Interviewer: We start from an 84-residue minibinder against the bacterial long-chain acyl-CoA thioesterase FadM.

The target sequence is: MQVYSIGMKFTATHCVRSYELDAYNHVNNAVYLQYLEYGRMEFLKAVHFDYEGLTRAGYSLFITHVDIRYRVPARLFDVLSIEAEPVKLGGFSGTFHQRILNQRNEVCAEADVTWCCTNSNGKPARIPDEFRVPELSPTV

The starting binder is: SEEEKPFEELSEEDKELFEEAIELIIEQAKELMEKGEWNEENLKGLYMLLRMLFSFGVGKEVEKYAKESPAMEKFLKEYKEIFN

Structure prediction before any mutation:
């Protein structure tokens, strides 16, 4: 039986602003990382992940790796769709697959973003069960 | 700094978390080397993850993985040069 991941995909939107551009009037490559973060935070809000409660309990989430590919440049006033979909969930880590598309449905960037969880002692730690939401789990 | 302990003294849960973390480092370091993206910005998250591994107090176990690949050897060497 062939099974593929069907983790929850969520889409946020953003209109490109002038201060996000480089000297060539393209969105600066570093800014794409901020768009990706925005998309993941909107995902967490949509699935009611209690991020602040997790932090108060002494846990922290870190991004450990971003594999990003830049394709069509985004430009001023483009309306971007920022997708976030969990594709891997481990004991203390996970991976989002993300795309950023412009209003013409062209892929501006595509990325795999890996996060990890630590406890208050700075050690790798499982997210406690009371904070886990089913939407973070991909299906095999 | 701290006393070194044998890997075998870790709880089963801690052994599983260690193995998950080291596997991530191996995979992602190899990817960075293969793609020619070996730079400070791309490596800093992996340095954080490696520091977390050393917090288990099993530094000698971590160092065994230098032989896993050229990427791991380079990564561990550079970590030591930066953070002593």
């Amino acid at each position: 039986m062939q099974v593929y991941s069907i983790g929850m995909k969520f889409t946020a939107t953003h209109c490109v602003r002038s201060y996000e551009l480089d000297a060539y009037n393209h969105v600066n490559n570093a800014v794409y990382l901020q768009y990706l973060e925005y998309g993941r935070m909107e995902f967490l809000k949509a699935v009611h992940f209690d991020y602040e409660g997790l932090t108060r309990a002494g846990y922290s989430l870190f991004i450990t790796h971003v594999d990003i590919r830049y394709r069509v440049p985004a430009r001023l006033f483009d309306v971007l769709s920022i997708e976030a979909e969990p594709v891997k969930l481990g004991g203390f880590s996970g991976t989002f697959h993300q795309r950023i598309l412009n209003q013409r449905n062209e892929v501006c960037a595509e990325a795999d973003v890996t996060w990890c969880c630590t406890n208050s002692n700075g050690k790798p730690a499982r997210i406690p069960d009371e904070f886990r939401v089913p939407e973070l789990s991909p299906t095999v | 700094s701290e006393e070194e302990k044998p890997f075998e003294e870790l709880s089963e849960e801690d052994k599983e978390l260690f193995e998950e973390a080291i596997e991530l480092i191996i995979e992602q370091a190899k990817e960075l080397m293969e793609k020619g993206e070996w730079n400070e910005e791309n490596l800093k998250g992996l340095y954080m993850l490696l520091r977390m591994l050393f917090s288990f107090g099993v530094g000698k176990e971590v160092e065994k993985y230098a032989k896993e690949s050229p990427a791991m050897e380079k990564f561990l060497k550079e970590y030591k040069e930066i953070f002593n």

How does it sit on the target?

Designer: Two helices lie across the target's strands and loops. On the first, Leu17, Ala21 and Leu24 gather around target Phe92, while Glu20 hydrogen-bonds to the backbone of target Gly91, Phe92 and Ser93 and to the serine's side chain. Further along, Gln28, Glu31 and Leu32 meet target His65, and Lys35 pairs with target Asp67. The second helix lays Met48, Leu49, Met52 and Phe56 over a target patch including Phe62, Thr64, Phe92 and Pro124.

All structures and binding effects here are computed and would need confirming by experiment. Each variant is compared with the reference, the best design so far.

Interviewer: How does L24V affect the thermodynamic favourability of binding?

Designer: It is predicted to drop sharply. Binder Leu24 rests against target Phe92, and with valine no reliable binding mode emerges. The shorter, beta-branched side chain may fill the space poorly or destabilise the helix.

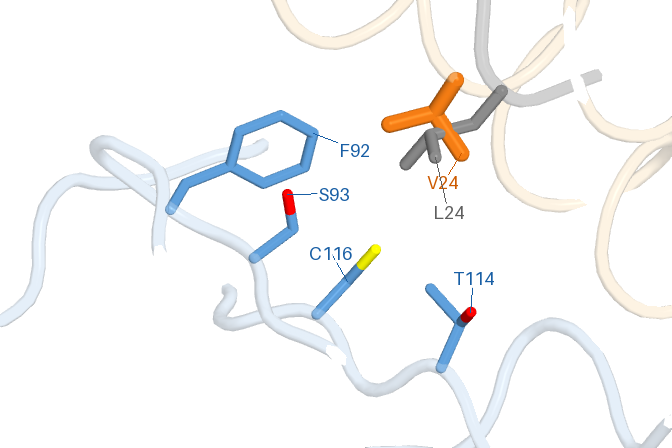
L24V near target Phe92, Ser93, Thr114 and Cys116, with the old side chain gray, the new one orange and target residues blue. In every panel, a dashed line is a polar contact in that particular model; the text counts only contacts that most of the models share.

Interviewer: Before I put L17G with E20Q on the order sheet, does the pair hurt binding?

Designer: Yes, predicted binding suffers badly, and the binder's placement becomes uncertain. Glycine removes the side chain touching target Gly91, Phe92 and Pro124, while glutamine removes the charge facing the target's backbone. Either could be responsible.

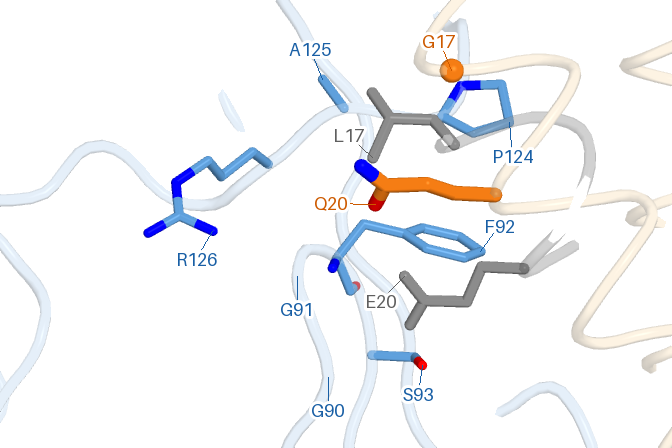
L17G and E20Q beside target Gly90 to Ser93 and Pro124 to Arg126.

Interviewer: With Q28F, would the binder hold on more firmly?

Designer: Yes, more firmly, by prediction. Binder Gln28 touches target His65, whereas phenylalanine spans both His65 and Thr114, plausibly because a flat ring covers these strands better. Binder Met52 also gains contact with target Phe92. This variant becomes the reference.

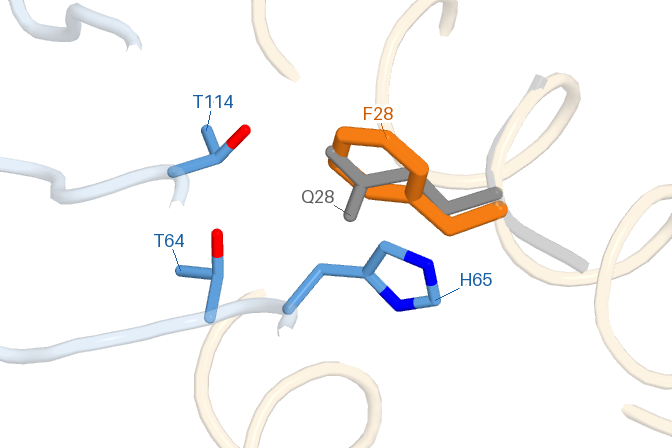
Q28F beside target Thr64, His65 and Thr114.

Interviewer: Does E20M with G45K compromise binding relative to that reference?

Designer: Yes, severely in the prediction, which finds no dependable arrangement. Methionine cannot reproduce Glu20's hydrogen bonds. Gly45, on the second helix, only grazes target Phe62, Ile63 and Thr64, so lysine might crowd them, but the two effects cannot be separated.

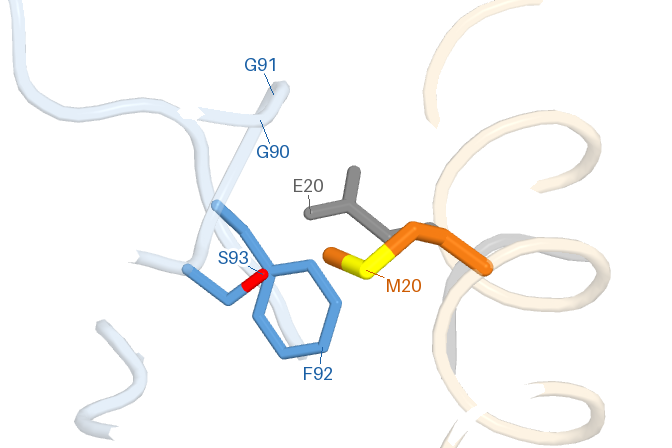
E20M near target Gly90 to Ser93, with the variant laid onto the earlier design's pose.

Interviewer: If the binder carried E20Y and F56W, would binding get stronger?

Designer: No, it is expected to weaken greatly, with no convincing fit. Tyrosine puts a bulky, neutral ring where the carboxylate meets the target loop, and tryptophan enlarges the side chain lying on target Pro124. Either could disturb the seating.

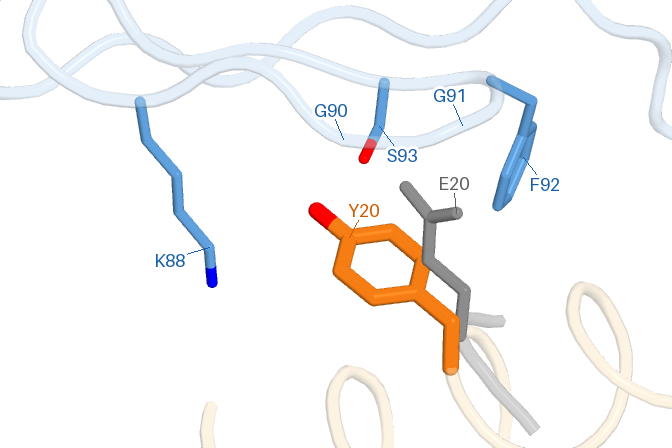
E20Y near target Lys88 and Gly90 to Ser93, overlaid on the earlier design's pose.

Interviewer: Compare the variant carrying E31L and M48S with the reference: which binds more tightly?

Designer: The reference, by a wide predicted margin. Leu31 still touches target His65 and Asp67 but loses glutamate's hydrogen bond to the histidine. Ser48 still meets target Phe62, though with far less nonpolar surface than methionine, and binder Met52 loses target Phe92. Both replacements may contribute.

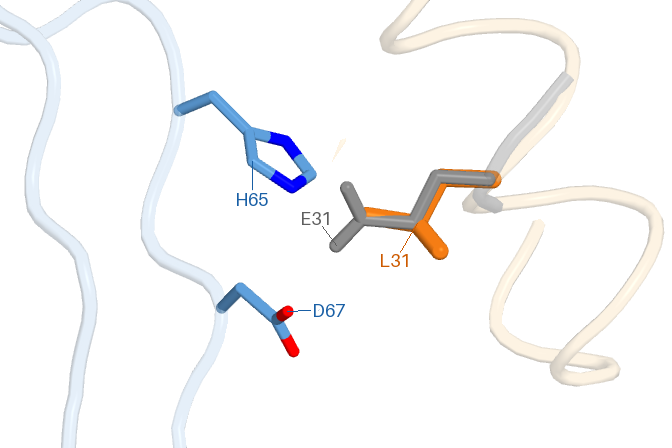
E31L beside target His65 and Asp67.

Interviewer: What do A29S and F75L together do to the favourability of binding?

Designer: It goes up in the prediction, and both are carried forward. Neither position, on the first and fourth helices respectively, keeps steady contact with the target. Elsewhere, binder Asp14 gains a salt bridge to target Lys123, and binder Leu17 settles against target Gly91. A subtle repacking of the binder is possible, but the contacts give no direct explanation.

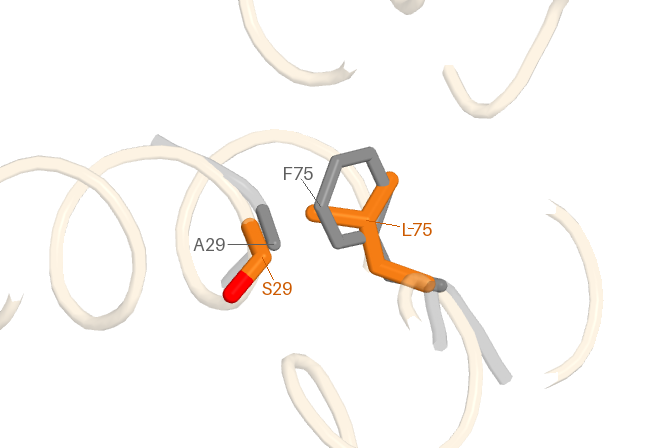
A29S and F75L, with no target residue close enough to be drawn.

Interviewer: Before I order F28M, does it hurt binding?

Designer: Yes, predicted binding suffers. Methionine reaches target His65 and Thr114 as phenylalanine does, but binder Glu31 stops packing against His65. A rigid ring probably supports this patch better than a flexible chain.

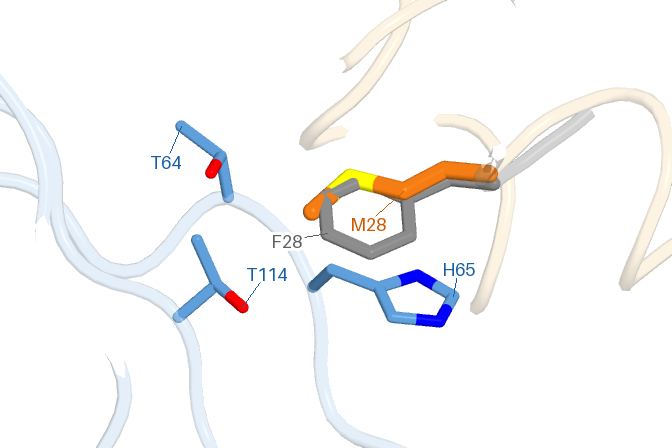
F28M beside target Thr64, His65 and Thr114.

Interviewer: Would E20Q alone give a firmer hold?

Designer: No, a far looser one is predicted. Binder Gln20 keeps only a backbone hydrogen bond to target Gly91 and contact with Phe92, losing the rest of the network. The two side chains are similar in size, which points to chemistry: glutamate offers two charged acceptor oxygens to the backbone NH groups and serine hydroxyl, while glutamine offers one neutral oxygen.

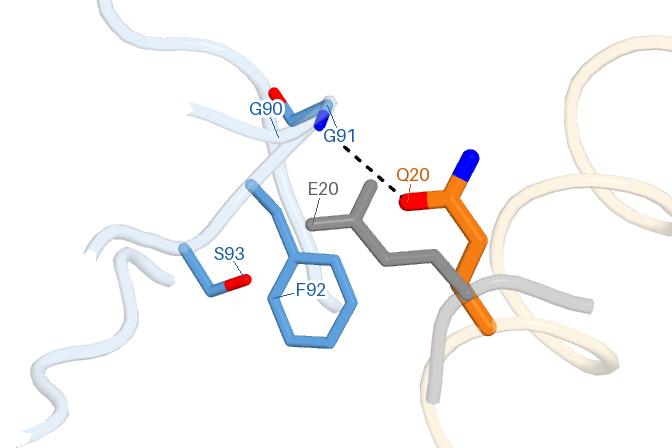
E20Q beside target Gly90, Gly91, Phe92 and Ser93.

Interviewer: Does F28Y with E31G compromise binding?

Designer: No, it roughly matches the reference in the prediction, and neither replacement is kept. Tyr28 retains the ring's contacts and adds a hydrogen bond to target Thr114, while Gly31 gives up target His65 and Asp67. A gain may offset a loss, or both may matter little.

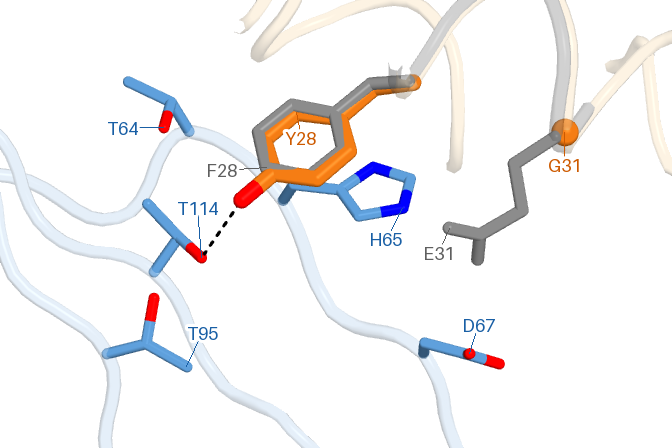
F28Y and E31G near target Thr64, His65, Asp67, Thr95 and Thr114.

Interviewer: If the binder carried L32K, would binding strengthen?

Designer: No, modelled binding stays about the same, so Leu32 remains. Lysine preserves the contact with target His65 and adds a hydrogen bond to the backbone of target Val66, while binder Glu31 loses its packing on His65. Lysine's long hydrocarbon stem may stand in for leucine.

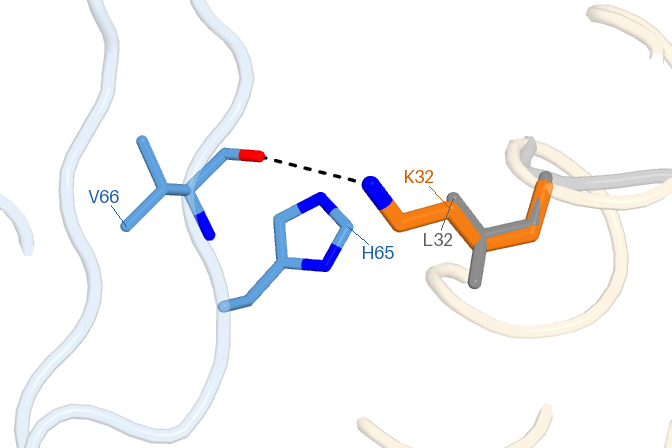
L32K beside target His65 and Val66.

Interviewer: Which binds more tightly, the variant with K35R and L49W or the reference?

Designer: The reference, and the computed gap is large. Arg35 keeps the salt bridge to target Asp67 and adds a backbone hydrogen bond to target Ile68, still near the like-charged Arg69. Trp49 touches target Cys116 as well as Thr64 and Phe92. Binder Met52 gains target Lys123, but binder Asp14 loses its bridge there and binder Leu24 loses Phe92. The large indole may shift the helices, though its effect is not isolated.

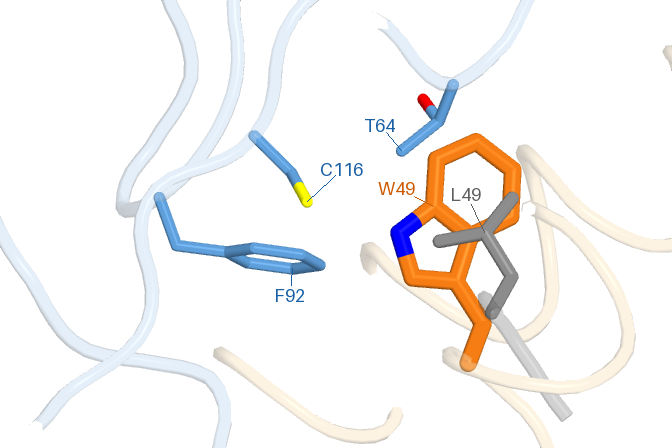
L49W beside target Thr64, Phe92 and Cys116.

Interviewer: How does the favourability of binding respond to E20N with F56V?

Designer: It falls steeply in the prediction, leaving no trustworthy placement. Asparagine is neutral and shorter than Glu20, so it probably cannot rebuild the hydrogen bonds. Valine also offers less surface to target Lys123 and Pro124, where binder Phe56 rests.

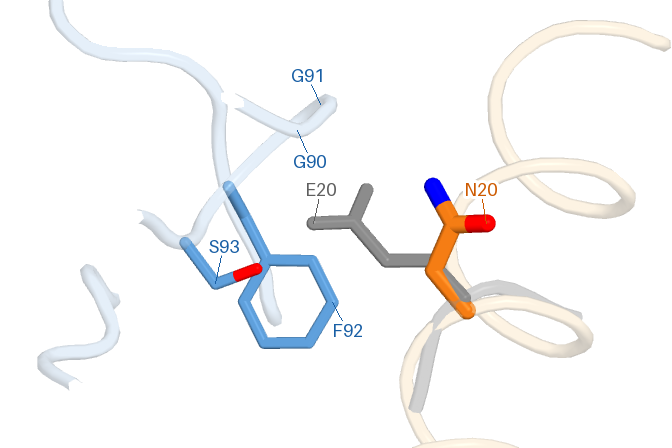
E20N beside target Gly90 to Ser93.

Interviewer: Before E16V goes on the order sheet, does it hurt binding?

Designer: Yes, binding is predicted to suffer. Neither residue at this first-helix position touches the target consistently, so contacts do not explain it. Valine's poorer helix preference or the loss of negative charge near target Arg126 might.

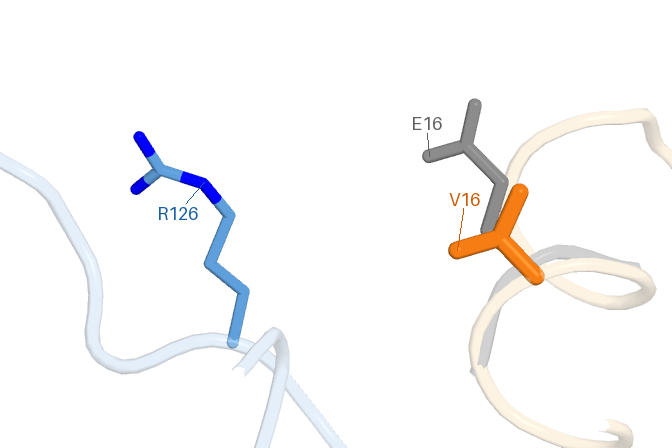
E16V near target Arg126.

Interviewer: With L17H and L49K, would the binder grip more firmly?

Designer: No, much less firmly by prediction, and no clear bound arrangement appears. Both leucines touch target Phe92, with Leu17 also meeting target Gly91 and Pro124, and Leu49 target Thr64. Burying polar or charged groups here is probably costly, though each replacement's share is unknown.

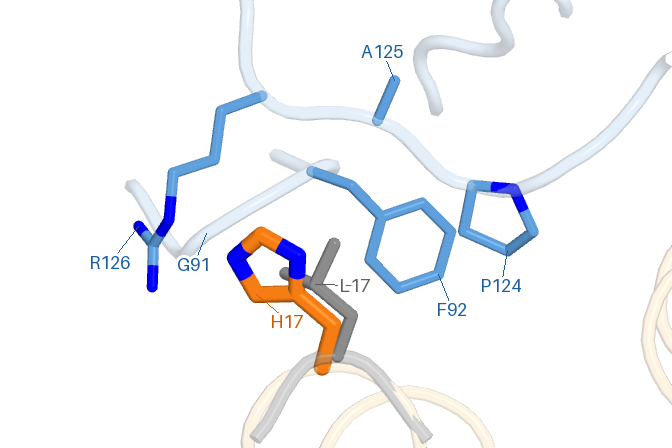
L17H near target Gly91, Phe92 and Pro124 to Arg126, overlaid on the earlier design's pose.

Interviewer: Does F56Y compromise binding?

Designer: No, computed binding is about level, and Phe56 stays. Tyrosine lies on target Lys123 and Pro124 just as phenylalanine does, suggesting that the shared ring does the work. Binder Asp14 loses its bridge to Lys123 without an evident net cost.

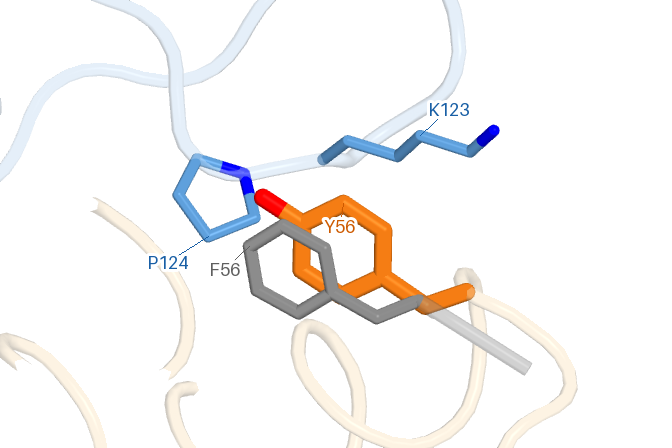
F56Y beside target Lys123 and Pro124.

Interviewer: If the binder carried E13D and L53A, would binding get stronger?

Designer: Yes, it is predicted to strengthen, and both are kept. On the first helix, Glu13 only brushes target Arg126, whereas Asp13 forms a salt bridge with it. Position 53, on the second helix, has no lasting target contact either way, and binder Leu24 loses contact with target Phe92. The shorter acid may place its charge better, but alanine could also help through internal packing.

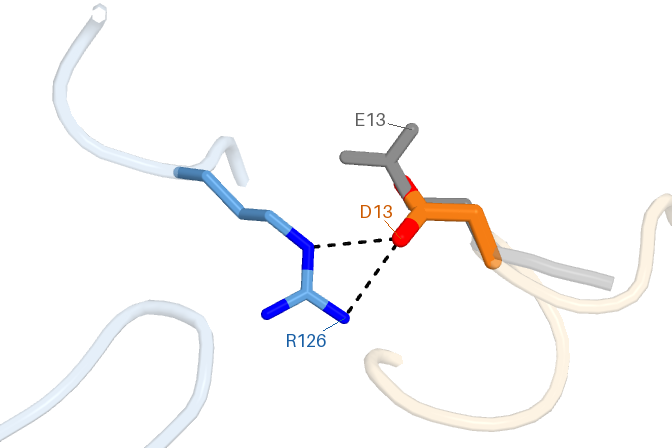
E13D beside target Arg126.

Interviewer: Which design comes out best overall?

Designer: The one carrying E13D, Q28F, A29S, L53A and F75L. It is predicted to bind far better than the start, with a confidently modelled interface.

Its sequence is: SEEEKPFEELSEDDKELFEEAIELIIEFSKELMEKGEWNEENLKGLYMLLRMAFSFGVGKEVEKYAKESPAMEKLLKEYKEIFN

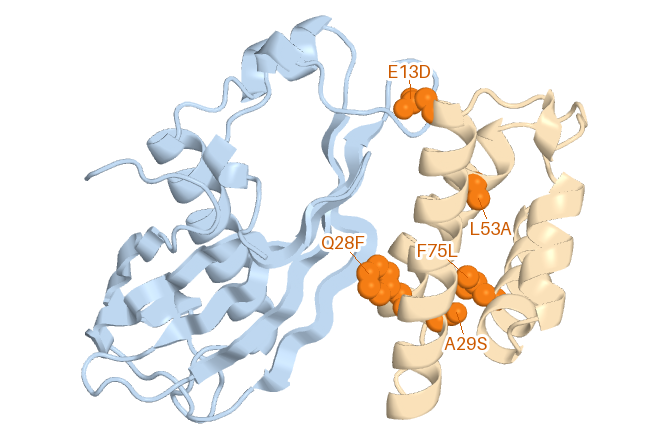
The whole final complex, with the target pale blue, the binder pale orange and side chains that differ from the start as orange spheres.

Interviewer: What does this target want from a binder?

Designer: The predictions favour glutamate at binder position 20, facing target Gly91 to Ser93. Every variant replacing it fares far worse, including glutamine alone. They also favour a nonpolar surface of Leu17, Ala21, Met48, Leu49 and Met52 over target Phe62, Phe92 and Pro124, although that evidence comes from contacts and paired replacements. Leucine is preferred to valine at 24, even though its target contact is absent in the final design.

An aromatic ring suits position 28, over target His65 and Thr114, and phenylalanine or tyrosine suits 56. Position 32 accepts leucine or lysine. Around this centre, the best design pairs charges: binder Asp13 and Glu16 with target Arg126, binder Asp14 with target Lys123, and binder Lys35 with target Asp67.

The predictions argue against valine at 16 or 24, methionine at 28 and, less certainly, polar or oversized side chains in the nonpolar patch. An added hydrogen bond does not by itself promise tighter predicted binding, particularly when neighbouring contacts are lost.